# Fitting a nanobody to an NlpC/P60 domain

Protein surfaces mix oily side chains with polar groups that water already satisfies, and a binder must cover the former without stranding the latter. Here a nanobody faces that problem on the helices, strands and loops of an NlpC/P60 domain-containing protein from Pseudomonadota. All structures and binding effects below are calculated, not measured.

Target: MDIPYRYGGNTPKGGFDCSGLIVYVYNKAAGIKLPRTIQLMSTKGRSIEGQPPAPGDLVFFNTTGEKYSHAGIYVGQGRFVHAPSAGGTVRLDYITSPYWAAKFTEARRITP

Starting nanobody: EVQLVESGGGLVQAGGSLRLSCVASGIISDTDAMAWYRQPPGNERDWVATILGGLTFYADSVKGRFTVSRDNAKNTLYLQMNSLEPEDTATYYCWDFYYQIWGQGTLVTVSS

Backbone model:
């Protein structure tokens, strides 16, 4: 996972921001077009209402003081993939880590 | 109906290699969002590797030893497992993110 974070990025070659990674993956992997912003993504699919997420679900975080300011794709066993911030690369983090658990907003299932 | 069928499991000595296959039927598009999980005897299913739109991600325990890949023409997901250890003994399952379905599993036994 050496793909750099790039503000506005949505391709592996050009880098990704957090919503750009999600848009890329859902478009390439499932033909699903998601909105470009995390806030608009948070209106799509269905809330899992505090149930544990399943692989593929979007996980949302409050990193700026707003509930839907960051997101990633859940892959299982507490792990999610995301483009974290400038200076970073696409990586896995744990929802259960102290930092991410404190910022967790909800998970949503996009696929039917 | 969409089905996933794993194969390629078996008994192998430590240090050996196996290649697992997961054939997907009923998939119409070239989706590329699939993953491998494994369930060791008496334990819960654990994440192994994921492919999402050509991007690959691995659990730390298998990084450098296992390679996930997909042949879109054959609708087949592969897991190349090298340098196998007894701790890799498990039933291996594939997962499709779009259809949210599991295969039936293929048993891998690594003897010391």
């Amino acid at each position: 996972m050496d793909i750099p974070y790039r503000y506005g990025g949505n391709t592996p070659k050009g880098g990704f921001d957090c919503s750009g990674l999600i848009v890329y993956v859902y478009n390439k992997a499932a033909g699903i077009k998601l909105p470009r912003t995390i806030q608009l993504m948070s209106t799509k699919g269905r809330s899992i209402e505090g149930q544990p997420p399943a692989p593929g679900d979007l996980v949302f975080f409050n990193t700026t003081g707003e509930k839907y300011s960051h997101a990633g794709i859940y892959v299982g066993q507490g792990r999610f993939v995301h483009a974290p911030s400038a200076g970073g690369t696409v990586r896995l983090d744990y929802i259960t880590s102290p930092y991410w658990a404190a910022k967790f907003t909800e998970a949503r299932r996009i696929t039917p | 109906e969409v089905q996933l069928v794993e194969s390629g499991g078996g008994l192998v000595q430590a240090g050996g290699s196996l290649r697992l296959s997961c054939v997907a039927s009923g998939i119409i598009s070239d989706t590329d969002a699939m993953a491998w999980y494994r369930q060791p005897p008496g334990n819960e299913r654990d994440w192994v590797a994921t492919i999402l739109g050509g991007l690959t991600f691995y659990a730390d325990s298998v990084k450098g030893r296992f390679t996930v890949s997909r042949d879109n023409a054959k609708n087949t997901l592969y897991l190349q497992m090298n340098s196998l250890e007894p701790e890799d003994t498990a039933t291996y399952y594939c997962w499709d993110f779009y259809y949210q379905i599991w295969g039936q599993g293929t048993l891998v036994t690594v003897s010391s």

Numbering runs sequentially along each chain, and the CDRs are the nanobody's variable loops. Mutations are always in the binder. Each variant is built on and compared with the working design, the best so far. Initially this is the starting nanobody, which has no reliable placement on the target.

## 1. F57H/W95M

Problem: What happens when F57H/W95M replaces aromatics in CDR2 and CDR3?

Solution: The variant underperforms in silico and is dropped. Histidine adds polarity and methionine trades a rigid ring for a flexible chain, but neither design docks convincingly, so contacts cannot explain the difference.

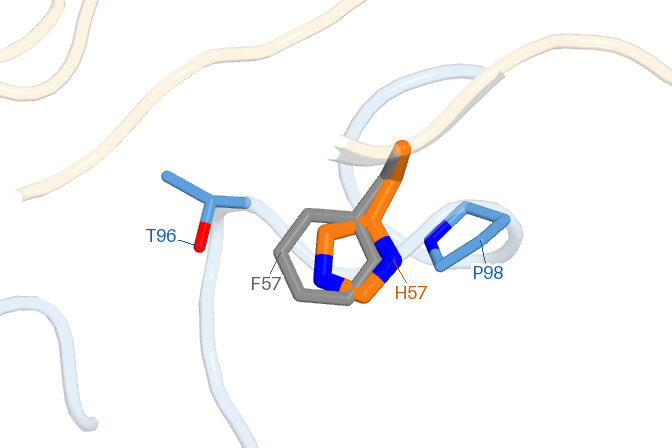
F57H near target T96 and P98, with the old binder laid onto the new pose (old side chain gray, new orange, target blue). Throughout, dashed lines are the polar contacts of just the one model drawn; the text counts only contacts that most of the models share.

## 2. T31S/D32N/G53A

Problem: How do the small CDR1 and CDR2 changes T31S/D32N/G53A fare?

Solution: They bring a predicted loss and are not kept. Binder position 31 loses a methyl, 32 loses its charge and 53 gains a methyl. The pose stays uncertain, leaving the cause unknown.

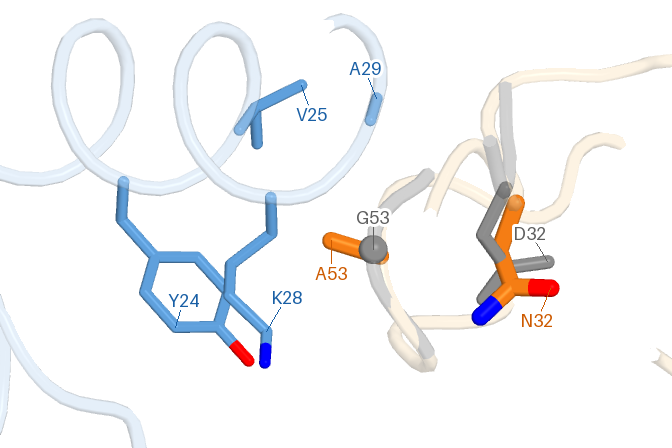
G53A and D32N with target Y24, V25, K28 and A29.

## 3. T31D/D32N

Problem: What follows when T31D/D32N moves a negative charge one step along CDR1?

Solution: Predicted affinity decreases, so the working design stands. Again there is no dependable model of the complex to interpret.

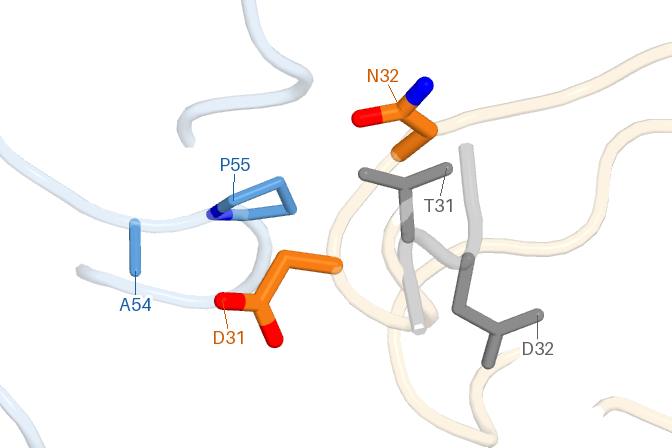
T31D and D32N near target A54 and P55, with the old binder laid onto the new pose.

## 4. D32I/W95R/F97I

Problem: How does D32I/W95R/F97I, spanning CDR1 and CDR3, compare?

Solution: It underperforms in silico and is discarded. CDR1 becomes oilier while CDR3 loses two aromatics and gains a charge, but the binder finds no settled position that would show why this matters.

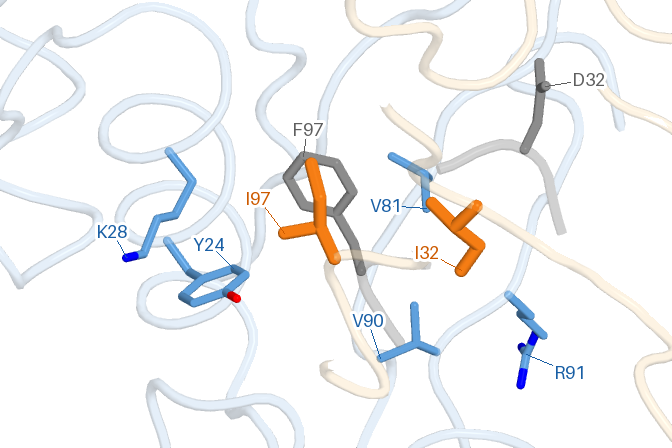
F97I and D32I with target Y24, K28, V81, V90 and R91, with the old binder laid onto the new pose.

## 5. D30V/G53V/Y98I

Problem: What does D30V/G53V/Y98I do by placing a branched hydrocarbon in each CDR?

Solution: Predicted affinity increases greatly, and this becomes the working design. A defined pose emerges, with binder V53 against target helix residues Y24, V25, K28 and A29. Binder I98 meets target Y26, A29 and A30, and its backbone hydrogen-bonds to target T111. Binder V30 makes no lasting contact. Burying nonpolar surface along the helix plausibly helps, though the three mutations cannot be credited separately.

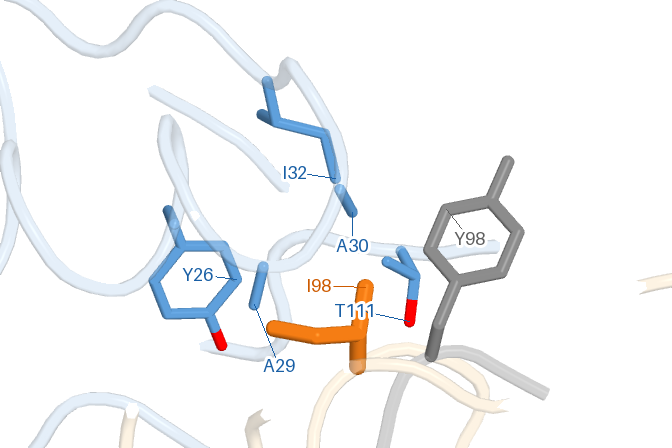
Y98I with target Y26, A29, A30, I32 and T111.

## 6. F97W

Problem: What is the effect of a larger CDR3 ring, F97W?

Solution: The modelled interface deteriorates sharply, and the mutation is rejected. Binder F97 lies against target P55, G56, I73 and V75; tryptophan keeps all but V75. Binder T31, L55 and W95 also lose target A29, I3 and A54, respectively, suggesting that the extra bulk shifts the whole nanobody.

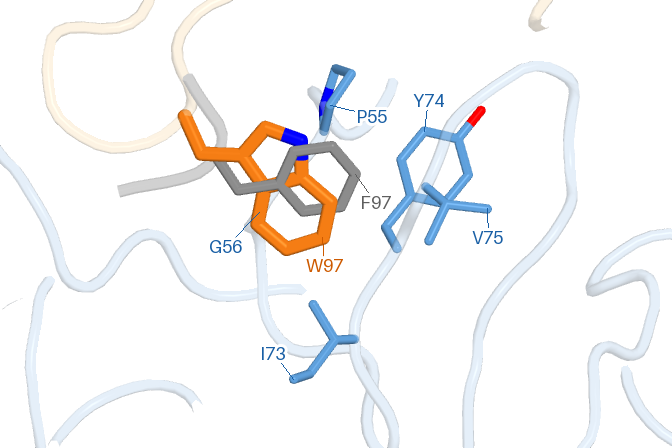
F97W with target P55, G56, I73, Y74 and V75.

## 7. F97Y/I98L/Y99R

Problem: How does rewriting three consecutive CDR3 residues with F97Y/I98L/Y99R turn out?

Solution: The predicted loss is large, so nothing carries forward. The pose becomes unreliable. A hydroxyl at binder 97 may suit the nonpolar patch around target P55 poorly, or leucine at 98 may fit the helix differently. Arginine replaces a residue with no persistent contact, but no single cause is isolated.

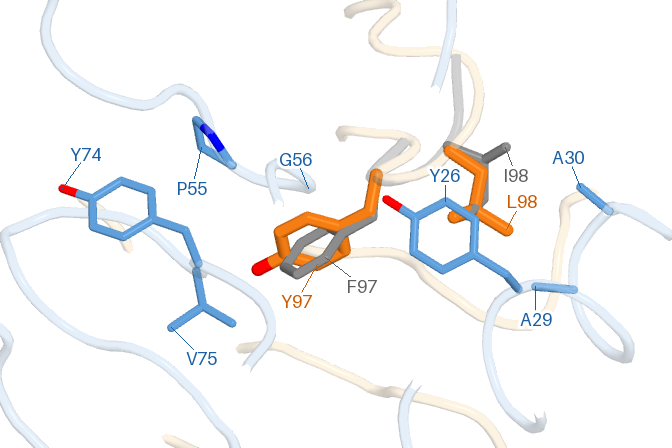
I98L and F97Y with target Y26, A29, A30, P55, G56, Y74 and V75.

## 8. F97L

Problem: What happens when F97L exchanges the CDR3 ring for an aliphatic chain?

Solution: The variant outperforms in silico and becomes the working design. Leucine keeps target P55 and G56 but gives up I73 and V75, while binder L52 gains target V81. A smaller hydrophobe may let the surrounding loops seat better.

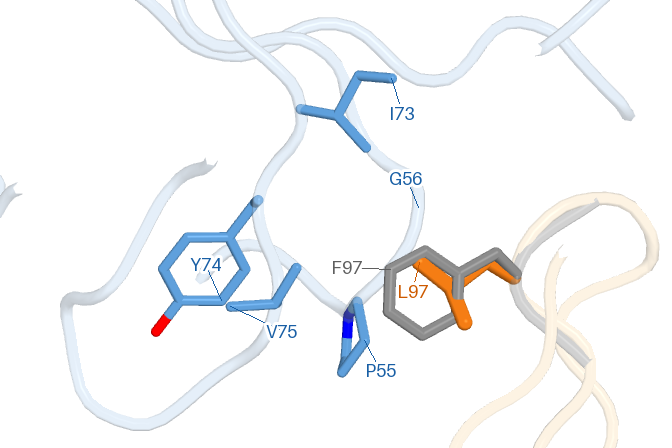
F97L with target P55, G56, I73, Y74 and V75.

## 9. L97A

Problem: What comes of shortening that side chain with L97A?

Solution: It is predicted to destabilize the complex severely, so leucine stays. Alanine only grazes target P55, G56 and T111. Binder A35 and W47 gain contacts, but binder T31 leaves target A29, and hydrogen bonds from binder Y37 to the target V75 backbone and binder D46 to target Q77 disappear. A methyl seems too small to support the interface.

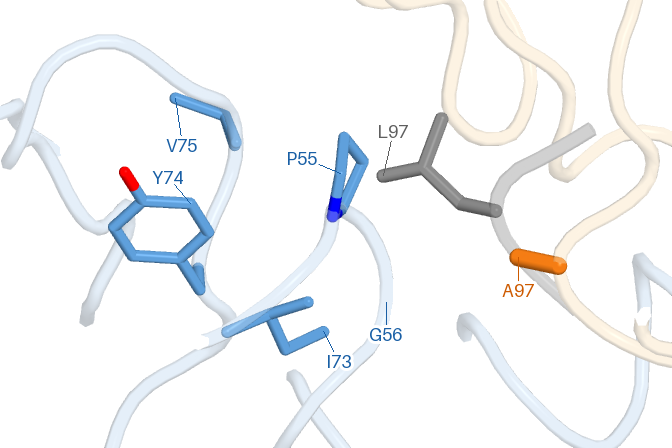
L97A with target P55, G56, I73, Y74 and V75.

## 10. L97I

Problem: How does the isomeric swap L97I compare?

Solution: Predicted affinity decreases, and the swap is not kept. Both residues touch target P55 and G56, so contacts do not explain the result. Isoleucine's branch next to the backbone may fit less comfortably.

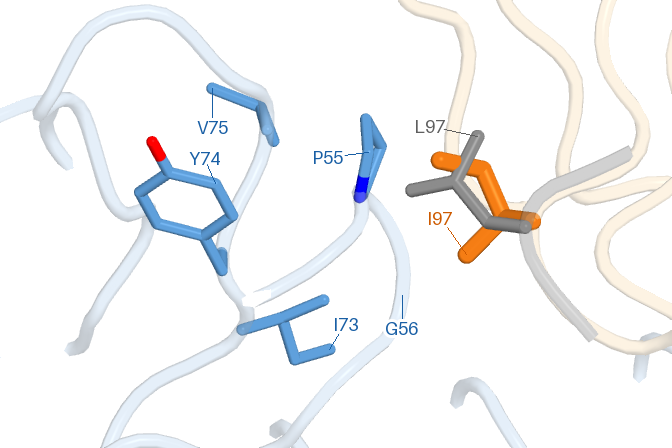
L97I with target P55, G56, I73, Y74 and V75.

## 11. L55R/F57M

Problem: What does L55R/F57M do in CDR2?

Solution: It underperforms badly in silico and is set aside. In the working design, binder L55 touches target M1 and I3, while binder F57 covers target M1, V81, V90 and L92. The variant has no trustworthy pose. Adding charge or removing the ring could each spoil this oily packing.

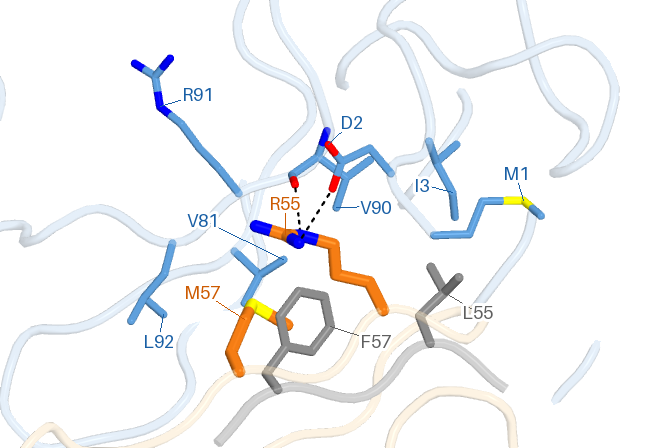
L55R and F57M with target M1, D2, I3, V81, V90, R91 and L92.

## 12. L55K/F57E/I98T

Problem: How does L55K/F57E/I98T, with opposite charges in CDR2 and a hydroxyl in CDR3, fare?

Solution: A large predicted loss leaves the working design unchanged. All three original side chains rest on mostly nonpolar target surface, and the variant no longer docks convincingly. Polar replacements probably shed water there without compensation, though their individual costs are unknown.

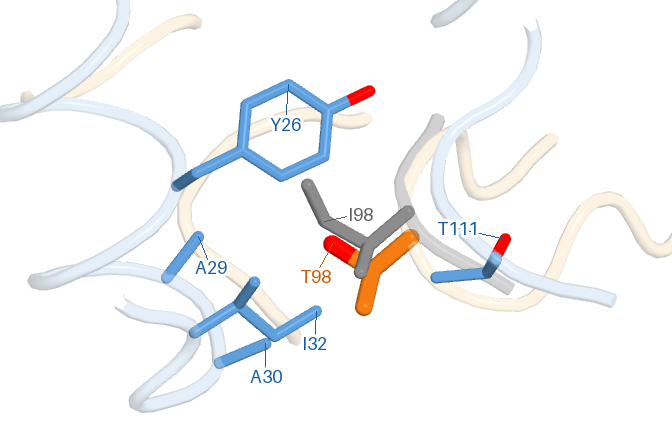
I98T with target Y26, A29, A30, I32 and T111, with the variant laid onto the earlier design's pose.

## 13. T50W

Problem: What follows from enlarging a CDR2 residue with T50W?

Solution: The modelled interface deteriorates greatly, and threonine is retained. Binder T50 merely brushes target V75, whereas tryptophan presses on I73 and V75, and binder Q100 gains a hydrogen bond to target T111. However, binder T31, D46 and L52 lose target A29, Q77 and V81, respectively. The ring may act as a wedge.

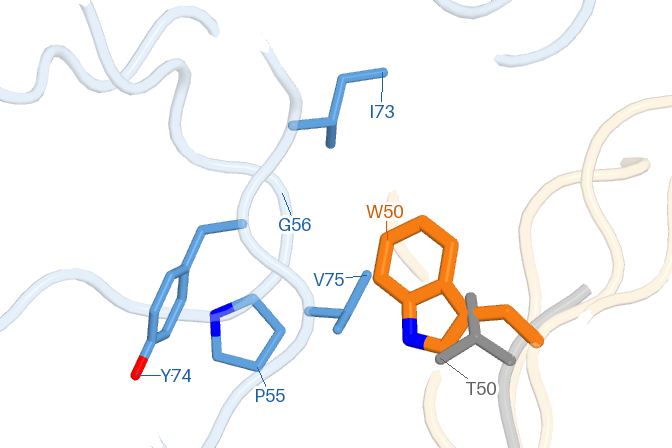
T50W with target P55, G56, I73, Y74 and V75.

## 14. V30M/G54E

Problem: What is the effect of lengthening CDR1 and CDR2 residues with V30M/G54E?

Solution: The pair is predicted to stabilize the complex and enters the working design. Unlike glycine, binder E54 lies against target P12 and Y24 and hydrogen-bonds to Y24. Binder D32 gains a backbone-to-backbone hydrogen bond with target A29, although binder V53 loses target V25 and binder I98 loses A29. Binder 30 still has no steady partner, so glutamate is the likelier contributor, but it is not tested alone.

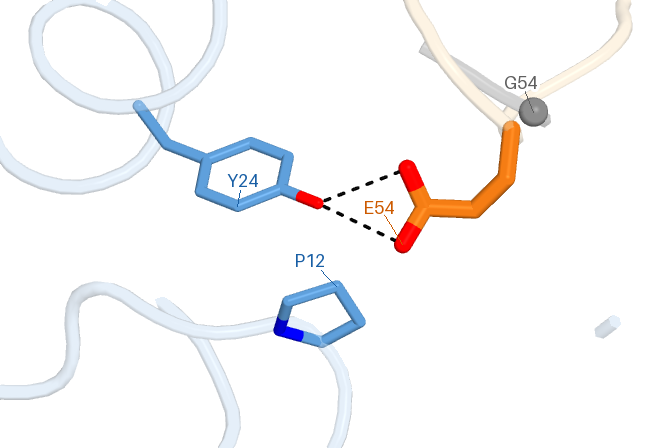
G54E with target P12 and Y24.

## 15. L55F

Problem: How does an aromatic CDR2 residue, L55F, compare?

Solution: The result is a predicted loss, and leucine remains. Binder L55 now touches only target I3; phenylalanine instead meets target L21 and Y24, while binder E54 loses target P12. The ring may disturb its neighbour's fit.

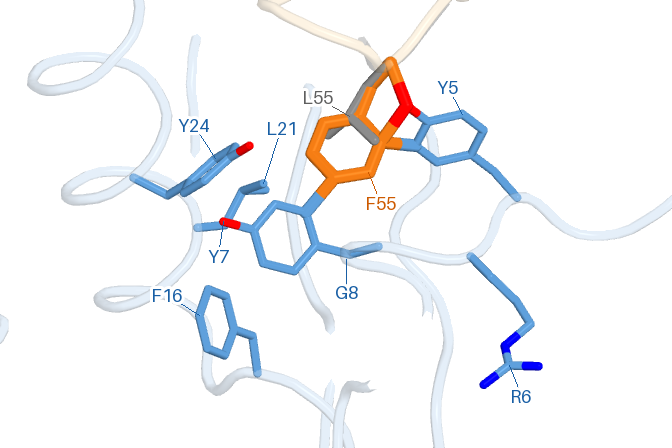
L55F with target Y5, R6, Y7, G8, F16, L21 and Y24.

## 16. V53S/L55M/L97V

Problem: What does V53S/L55M/L97V do across CDR2 and CDR3?

Solution: Predicted affinity decreases, and the variant is dropped. Binder S53 hydrogen-bonds to target Y24 but loses valine's packing on K28 and A29. Binder M55 adds target F16, L21 and Y24 to I3, while binder V97 scarcely reaches target P55 and G56. Binder D32 trades its backbone bond with target A29 for a salt bridge to K28. Thinner packing at 53 and 97 may outweigh the additions.

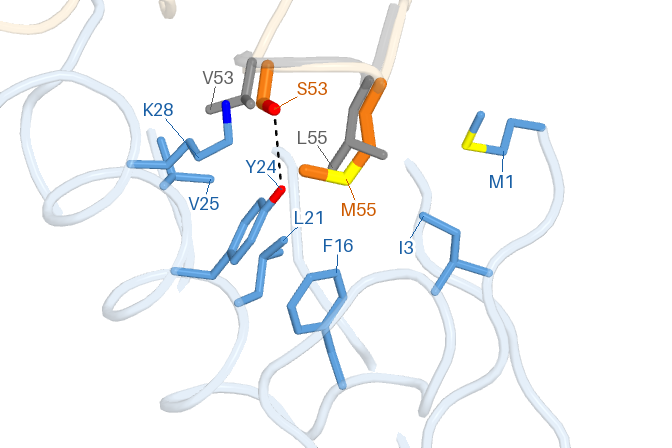
L55M and V53S with target M1, I3, F16, L21, Y24, V25 and K28.

## What this target wants

The overall best design is variant 14, carrying D30M/G53V/G54E/F97L/Y98I. It far outperforms the start in silico, with a confidently predicted interface.

Final nanobody: EVQLVESGGGLVQAGGSLRLSCVASGIISMTDAMAWYRQPPGNERDWVATILVELTFYADSVKGRFTVSRDNAKNTLYLQMNSLEPEDTATYYCWDLIYQIWGQGTLVTVSS

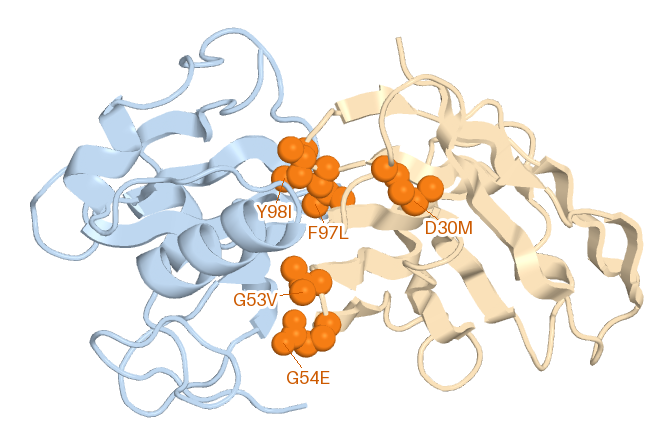
The whole final complex, target pale blue and binder pale orange, with side chains that differ from the start as orange spheres.

The predictions favor compact hydrophobes at binder 53 and 98, along the target's Y24–A30 stretch, and leucine at binder 97, over target P55 and G56. They also favor keeping binder L52 on target V25 and V81, binder L55 on target I3, and binder F57 on target V81, V90 and L92.

Polar contacts complete the modelled interface. Binder E54 hydrogen-bonds to target Y24, and binder Q100 to target D57 and R109. Binder Y37 and W95 bond to the backbone of target V75 and P55, while binder D46 and W47 hold target Q77.

The predictions argue against tryptophan at binder 50 or 97, alanine or isoleucine at 97, and phenylalanine at 55. Charges at binder 55 and 57 also look unfavorable, though they appear only in combinations. Throughout, they favor side chains that fit without displacing neighbouring contacts.